# Fitting a nanobody to a DUF2922 protein

An exposed strand beside a nonpolar patch poses a double chemical problem: its backbone needs hydrogen-bond partners in place of water, while the neighboring side chains need a close-fitting, oily cover. A nanobody meets such a site here, on a DUF2922 domain-containing protein from Domibacillus. All structures are computed, and every statement about binding is a prediction drawn from a modeled interface, not a measurement.

Target sequence: MAKTLQLQFNTSEGGSASVTIDAPLEPVNAVTVQQAMDAIIASGVFISTTGSFISANKASLIDREVTEIL

Starting nanobody: QVQLQQSGGGLVQAGGSLRLSCAASGRISSNAIDGWFRQAPGKEREFVGGIGRIRNIATYADSVRGRFTISRDDAKATVYLQMNSLKPEDTAVYYCATFEFDEDGDSFTLKPIWGQGTQVTVSS

The two are predicted to dock like this:
Amino acid sequence: MAKTLQLQFNTSEGGSASVTIDAPLEPVNAVTVQQAMDAIIASGVFISTTGSFISANKASLIDREVTEIL
Amino acid sequence: QVQLQQSGGGLVQAGGSLRLSCAASGRISSNAIDGWFRQAPGKEREFVGGIGRIRNIATYADSVRGRFTISRDDAKATVYLQMNSLKPEDTAVYYCATFEFDEDGDSFTLKPIWGQGTQVTVSS
Repeated sequence: MAKTLQLQFNTSEGGSASVTIDAPLEPVNAVTVQQAMDAIIASGVFISTTGSFISANKASLIDREVTEIL
Repeated sequence: QVQLQQSGGGLVQAGGSLRLSCAASGRISSNAIDGWFRQAPGKEREFVGGIGRIRNIATYADSVRGRFTISRDDAKATVYLQMNSLKPEDTAVYYCATFEFDEDGDSFTLKPIWGQGTQVTVSS
């Protein structure tokens, strides 16, 4: 199963929003991820229902495995 | 299927300039970000800069700010990276990427399209 990189941001009206990348390039490096999140904030491309992205909240690399029992 | 074709790399002396091109083979949504990345030998791929398609606002890594400029020619479906005042530490394989995104409320999913990479070598 491919991993998923989830980036969570705080928004200007006090909410949160997420940006997800399926099958991210590995290795996933905290410095590179922080730089990407800062660029996303500066780009102004993403507008959530609670406003613009203002800061990075957290980033998670999700590795989901499914074992078929039936 | 959209593909990104890169060109414009090569060997240049320190202090010199190069312009890299990244041409798309088809239409890309206005809901997209174009980016440039680079990977030096033995190092991880790092962000160089990006540009949004709606506002045309470019963002740069600190190491290249003031020296590199990103621009886009929509008629040619091409994104450029103008590299000035090149230094030996800019030596790397440069990759362009386009990240199309879908939004679902406050969740945005990026779908990357990568170029093949082009070598830039800066000699002292």

Numbering runs sequentially along each chain, without an antibody scheme. At the start, the binder's CDR3 loop pairs with the target strand at Ser18 and Thr20, while CDR1, CDR2 and the framework touch nearby loops and helix. Each candidate is made from the best design so far, called the current lead, and compared with it.

## CDR3 and its supporting loops

Q: What do Glu103Arg and Phe108Tyr do to the starting nanobody?

A: They are predicted to improve binding. Tyr108 keeps the backbone bonds to target Ser18 and Thr20 and the packing against Val19, Phe46 and Phe53, and adds a hydrogen bond, presumably through its hydroxyl, to the backbone of target Ile47. Arg103 rests against that same isoleucine, whereas glutamate has no steady partner. Either mutation could explain the gain, and both pass into the current lead.

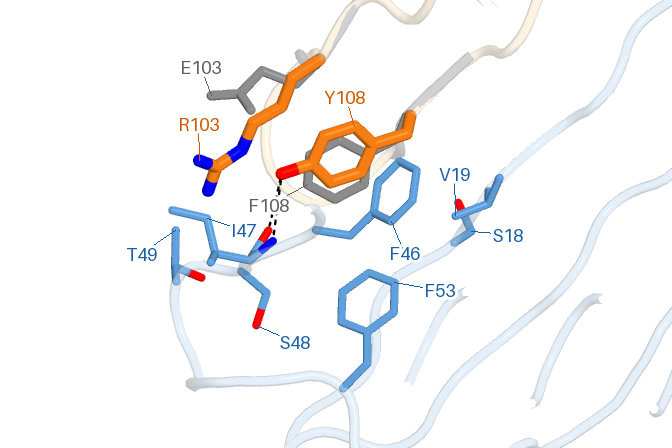
Phe108Tyr and Glu103Arg, with old side chains gray and new ones orange, near target Val19, Phe46, Ile47 and Phe53 in blue. Each close-up shows one of several predicted models, with close polar atoms joined by dashes; a bond that most other predictions lack is treated as absent in the text.

Q: How does Ile33Phe fare together with Arg103Leu?

A: This candidate ranks lower. In CDR1, Ile33 lies against target Val45 and Phe46, while the larger phenylalanine meets Ser43 and Val45 instead. Leu103 gives up arginine's contact with target Ile47. Both losses may loosen the cover over this nonpolar loop.

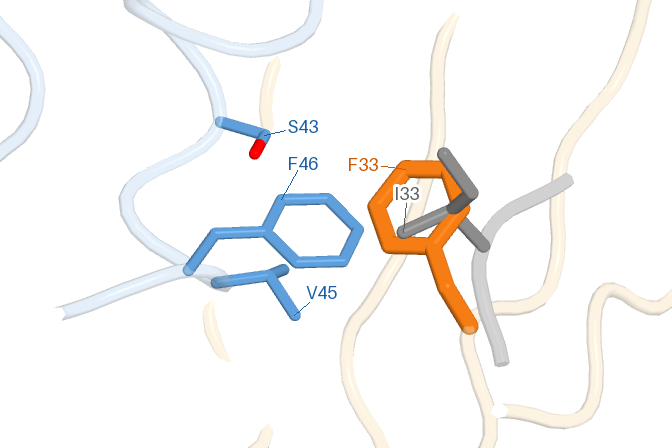
Ile33Phe beside target Ser43, Val45 and Phe46.

Q: What follows from Thr59Trp and Tyr108Val?

A: The predicted effect is negative, and the complex cannot be modeled with confidence. In the current lead, Thr59 of CDR2 sits against Ala39 on the target helix. Tryptophan may crowd that spot, and valine probably cannot span the patch beneath the binder's Tyr108 ring.

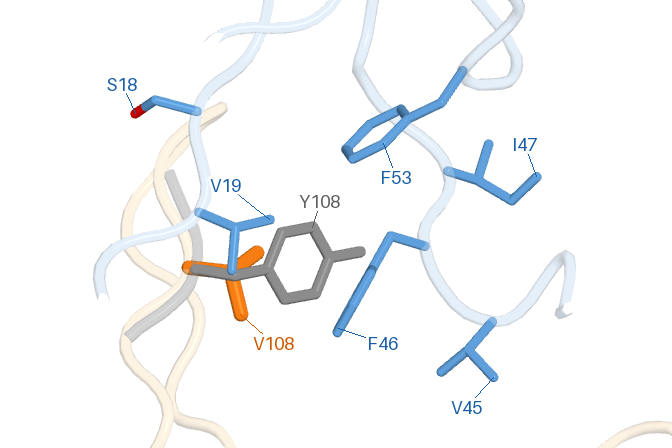
Tyr108Val with target Val19, Phe46, Ile47 and Phe53.

## The paired strands

Q: What happens with Asp106Gln and Tyr108Gly?

A: The result is a poorer predicted binder. Gly108 retains the backbone bonds to target Ser18 and Thr20 but loses all ring packing and the bond to Ile47. Gln106 still bonds to target Ser18 and Thr49 and reaches the Ser16 backbone, yet lacks aspartate's packing against Ala17, Ser48 and Thr49. Strand pairing alone seems unable to make up for missing side-chain contact.

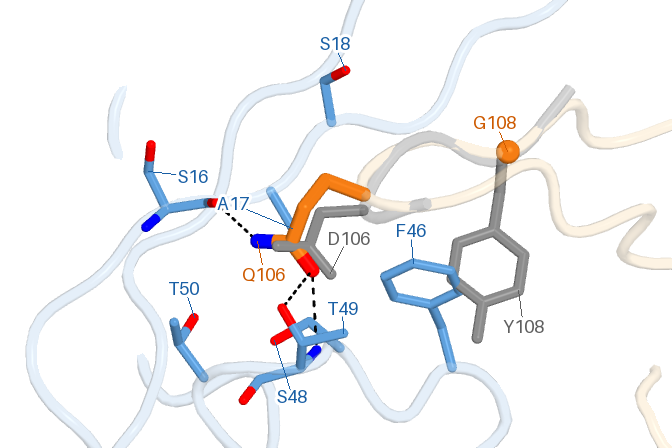
Asp106Gln and Tyr108Gly near target Ser16, Ser18, Phe46 and Thr49.

Q: Where do Asp106Ala and Tyr108Glu place the design?

A: It ranks far lower, with no reliable bound arrangement. Alanine has no side-chain group to hydrogen-bond with target Thr49 as Asp106 does. Glutamate would bring a charge against target Val19, Phe46 and Phe53, which is likely to be costly.

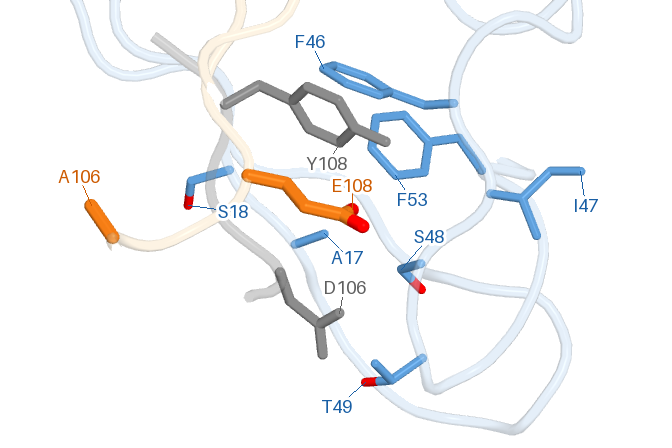
Tyr108Glu and Asp106Ala among target Ala17, Phe46, Thr49 and Phe53.

Q: What is the effect of Tyr108Asn with Thr109His?

A: The pair is predicted to impair binding severely, and the new contacts are uncertain. Thr109 only grazes target Thr20 and Asp22, so it has little contact to lose. Replacing the binder's Tyr108 ring with a small amide is a plausible cause, though histidine may contribute.

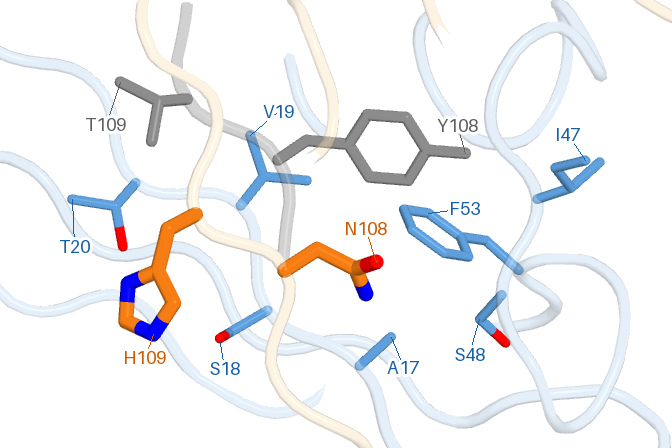
Tyr108Asn and Thr109His along target Ser18, Val19 and Thr20.

Q: How do Asp106His and Ser107Tyr affect the current lead?

A: Their predicted effect is strongly negative. Both original residues are small and hydrogen-bond to target Ser18, and Asp106 also bonds to target Thr49. Adjacent rings may not fit there, but no dependable structure emerges to confirm it.

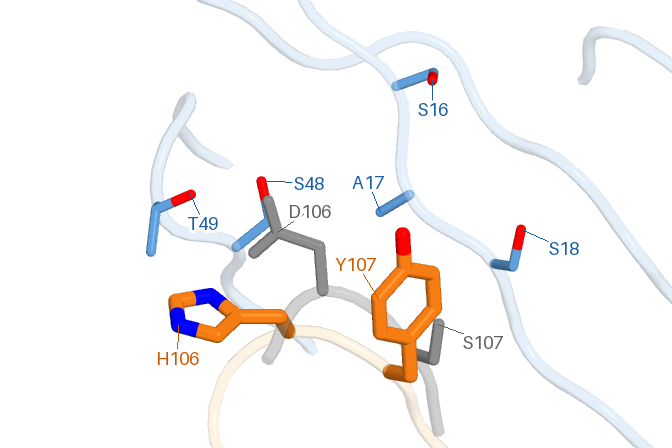
Asp106His and Ser107Tyr near target Ala17, Ser18 and Thr49.

## The helix and the nonpolar patch

Q: What comes of combining Thr59Lys, Arg103Trp and Thr109Arg?

A: This is a much poorer predicted binder, without a trustworthy placement. Thr59 and Arg103 normally contact target Ala39 and Ile47, respectively, while Thr109 skims the strand. A long, charged lysine may suit the helix surface badly, but the three mutations cannot be separated.

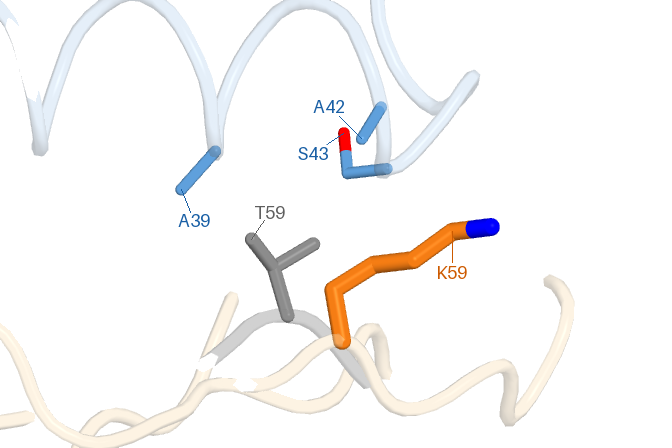
Thr59Lys facing target Ala39, Ala42 and Ser43.

Q: How does the candidate with Asp106Val and Leu110Ile compare?

A: It ranks far lower and yields no convincing complex. Leu110 nestles against target Val19, Ile21 and Phe46 while its backbone pairs with Thr20 and Asp22. Isoleucine branches closer to the backbone and may disturb that fit, and valine removes the polar side chain facing target Thr49.

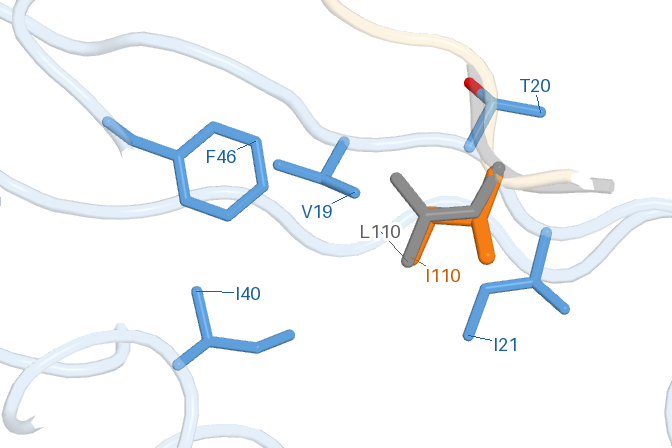
Leu110Ile among target Val19, Thr20, Ile21 and Phe46.

Q: What about Tyr108Val, Leu110Phe and Pro112Val?

A: Together they are predicted to impair binding greatly. The original residues cover target Val19, Ile21, Phe46 and Phe53, with the proline on Ile21. All the replacements are nonpolar, which suggests that shape matters as well as oiliness, although their positions remain unresolved.

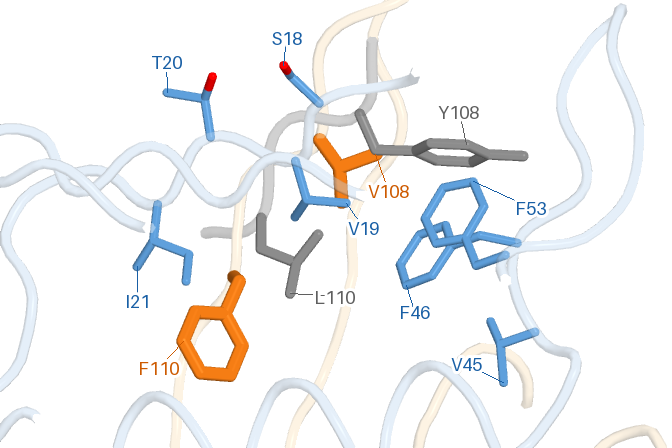
Tyr108Val and Leu110Phe with target Val19, Ile21, Phe46 and Phe53.

Q: What do Phe101Trp and Tyr108Asn do together?

A: The predicted effect is sharply negative, leaving no secure model to inspect. In the current lead, Phe101 leans on target Val45 and Phe46. Asn108 again removes the ring from the nonpolar patch, which could account for the drop, so tryptophan's own effect is unknown.

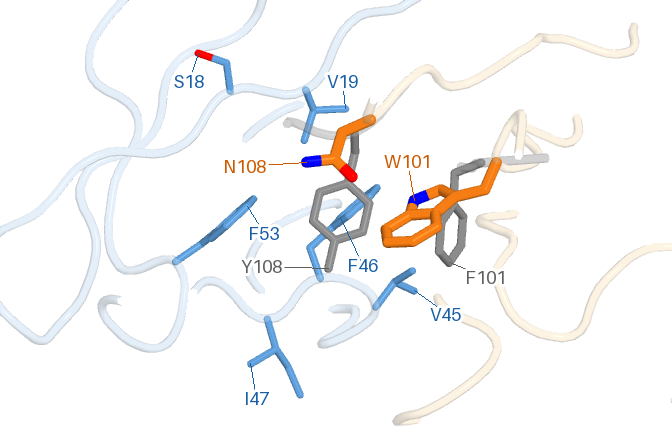
Tyr108Asn and Phe101Trp near target Val19, Val45, Phe46 and Phe53.

Q: How does the design respond to Ser107Lys and Tyr108Leu?

A: It becomes a far poorer predicted binder, with no well-defined docking. Lysine replaces the serine that bonds to target Ser18. Leucine is nonpolar but lacks tyrosine's flat face and a hydroxyl for the target Ile47 backbone, so it may be an incomplete substitute.

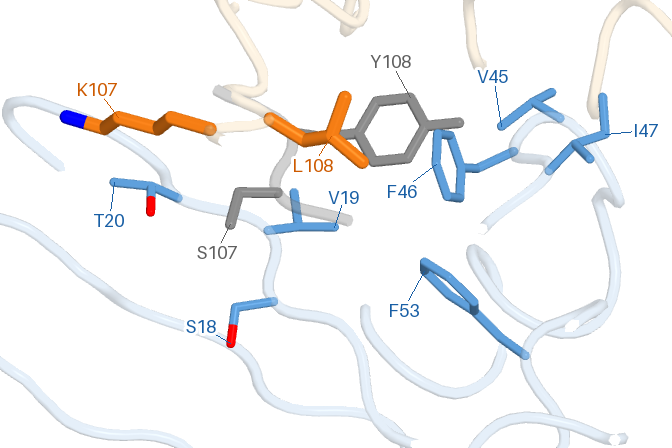
Tyr108Leu and Ser107Lys beside target Ser18, Val19, Phe46 and Ile47.

## The target loop from Val45 to Thr50

Q: What results from Arg103Leu and Asp106Ile?

A: The candidate ranks much lower, and its contacts cannot be assigned reliably. Arg103 and Asp106 meet this target loop at Ile47 and Thr49, respectively. Isoleucine's side chain cannot accept hydrogen bonds, so it probably suits the polar surroundings of that threonine poorly.

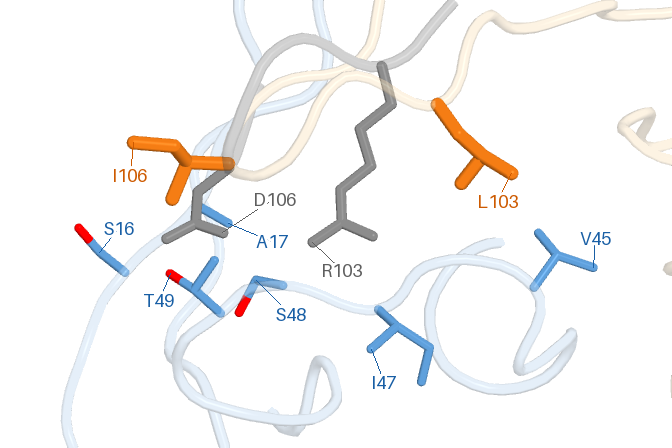
Asp106Ile and Arg103Leu near target Ala17, Ile47, Ser48 and Thr49.

Q: How do Ile33Val and Pro112Ile fare?

A: They are predicted to impair binding heavily, and no clear bound structure results. Valine shortens the side chain that reaches target Val45 and Phe46. Replacing proline, which rests on target Ile21, may also free the CDR3 backbone to stray from its bound shape.

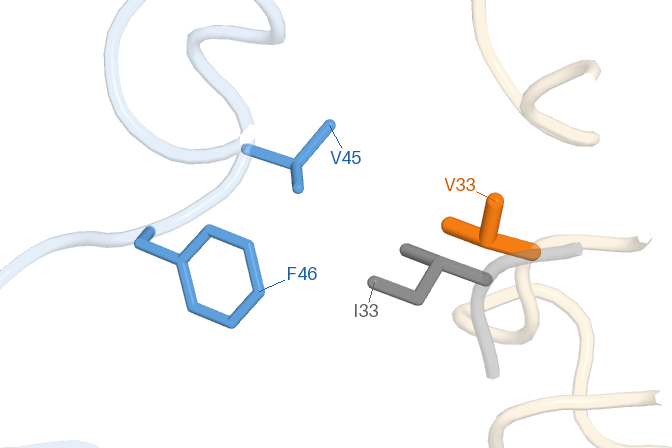
Ile33Val beside target Val45 and Phe46.

Q: What changes with Ile33Leu, Gly52Asp and Arg103Tyr?

A: The predicted effect is negative. Leu33 preserves contact with target Val45 and Phe46, and Asp52 in CDR2 presses on target Val45, which glycine hardly reaches. Tyr103 only brushes target Ile47. Elsewhere, binder Glu44 and Asp106 lose packing on target Pro27 and Ser48, respectively. These losses, or a carboxylate against a nonpolar valine, may explain the decline.

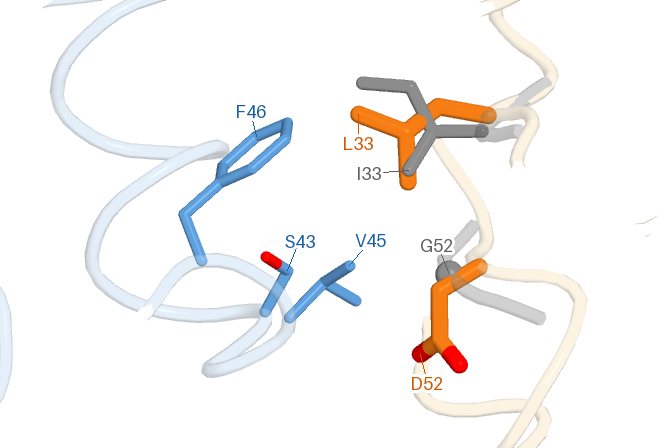
Ile33Leu and Gly52Asp with target Ser43, Val45 and Phe46.

Q: Where does a candidate carrying Asp106Gln and Thr109Gln stand?

A: It ranks lower. Gln106 adds hydrogen bonds to target Ser16 and Thr50, and Gln109 bonds to target Thr20. However, position 106 stops packing against target Ser48 and Thr49, and binder Arg103 leaves target Ile47. Surface hydrogen bonds compete with water and may not repay the lost packing.

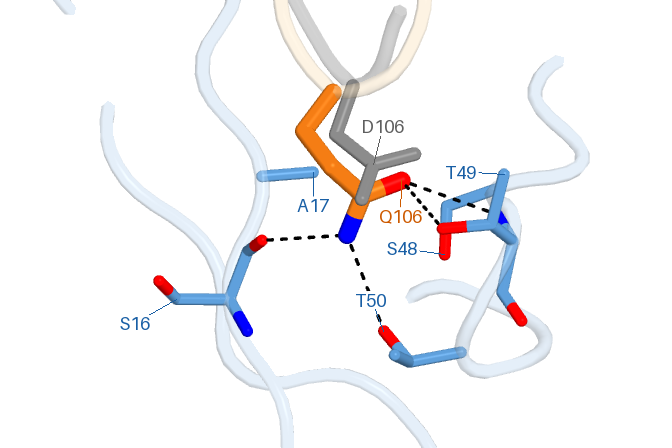
Asp106Gln among target Ser16, Ala17, Ser48, Thr49 and Thr50.

Q: What do Arg103Tyr and Ser107His produce?

A: They give a poorer predicted binder. His107 maintains the bond to target Ser18, and binder Gly105 gains a backbone bond to target Thr49. Yet Tyr103 has no lasting hold on target Ile47, and binder Asp106 loses packing against target Ala17 and Ser48. Here too, an added bond appears not to offset a looser fit.

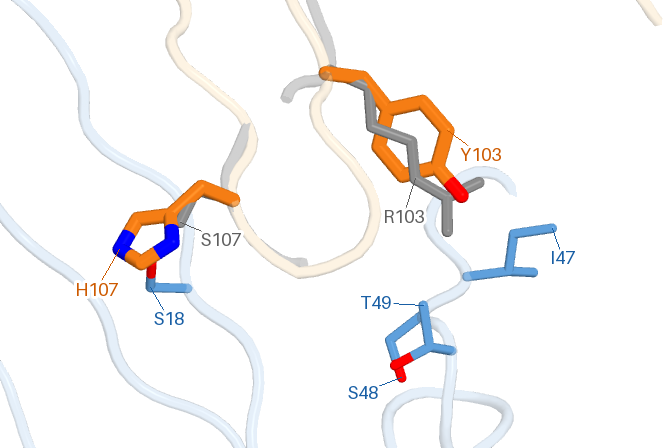
Ser107His and Arg103Tyr near target Ser18, Ile47, Ser48 and Thr49.

## Around target Thr20 and Phe46

Q: What is the outcome of Asp104Tyr, Thr109Leu and Lys111Arg?

A: The predicted effect is positive, and all three join the current lead. Leu109 settles against target Thr20, which threonine only skims. Arg111 trades lysine's salt bridge with target Asp22 for a glancing contact, and position 104 has no steady partner before or after. Binder Thr59 also gains contact with target Ala42. Added packing may outweigh the lost salt bridge, but no mutation is tested alone.

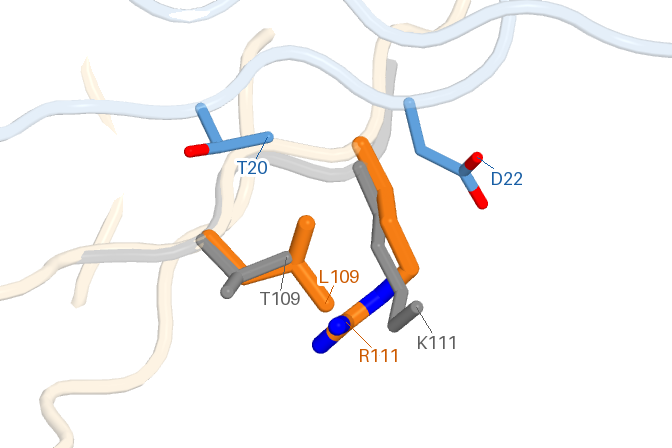
Thr109Leu and Lys111Arg beside target Thr20 and Asp22.

Q: How do Asn56Gly and Phe101Trp affect this design?

A: The candidate ranks higher, and both mutations are kept. Position 56 in CDR2 makes no stable target contact either way. Trp101 lies on target Phe46, whereas phenylalanine also meets Val45. Binder Thr59 gains target Ser43, while binder Ile33 loses target Phe46. These mixed changes do not clearly explain the gain.

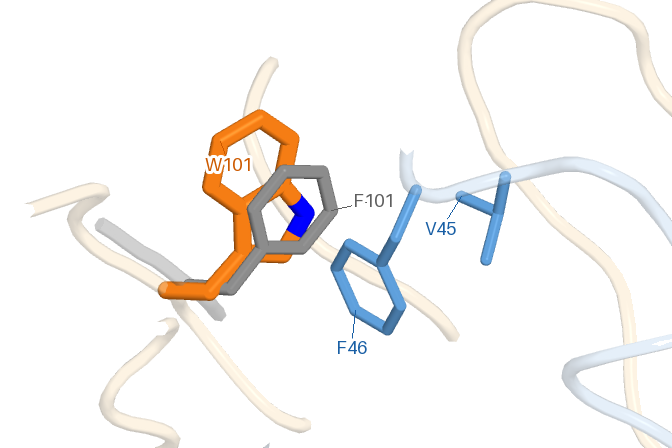
Phe101Trp next to target Val45 and Phe46.

## The whole interface

The best design carries Asn56Gly, Phe101Trp, Glu103Arg, Asp104Tyr, Phe108Tyr, Thr109Leu and Lys111Arg. It ranks far higher than the start, and its interface is predicted with moderate confidence.

Final nanobody: QVQLQQSGGGLVQAGGSLRLSCAASGRISSNAIDGWFRQAPGKEREFVGGIGRIRGIATYADSVRGRFTISRDDAKATVYLQMNSLKPEDTAVYYCATFEWDRYGDSYLLRPIWGQGTQVTVSS

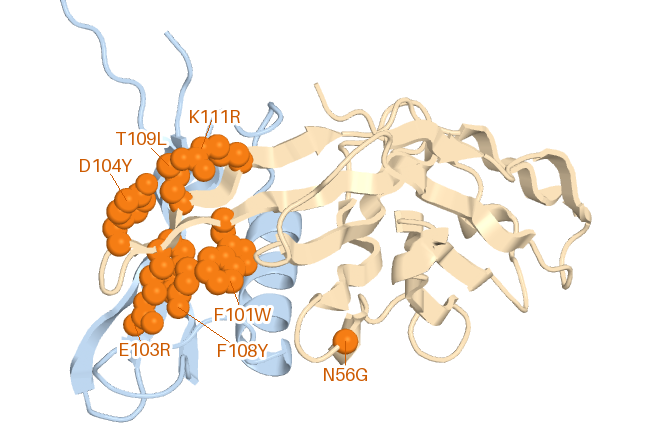
The final complex, with the target pale blue, the binder pale orange and side chains that differ from the start as orange spheres.

The predictions favor a CDR3 whose backbone at positions 106, 108 and 110 pairs with target Ser18, Thr20 and Asp22. At 108 they favor tyrosine, which covers target Val19, Phe46 and Phe53 and bonds to the Ile47 backbone. Small polar residues suit the positions just before it: Asp106 facing target Thr49, and Ser107 facing target Ser18. Nonpolar Trp101, Leu109, Leu110 and Pro112 extend the packing. Around this core, binder Ile33 meets target Val45, a compact Thr59 fits the helix, and framework Arg45 and Trp114 cover target Leu25.

Because mutations always come in groups, warnings about single positions are inferences. The predictions disfavor candidates that remove the ring at 108, replace Asp106, enlarge 59 or 107, or reshape 33, 110 or 112. They also disfavor gaining surface hydrogen bonds at the expense of close packing.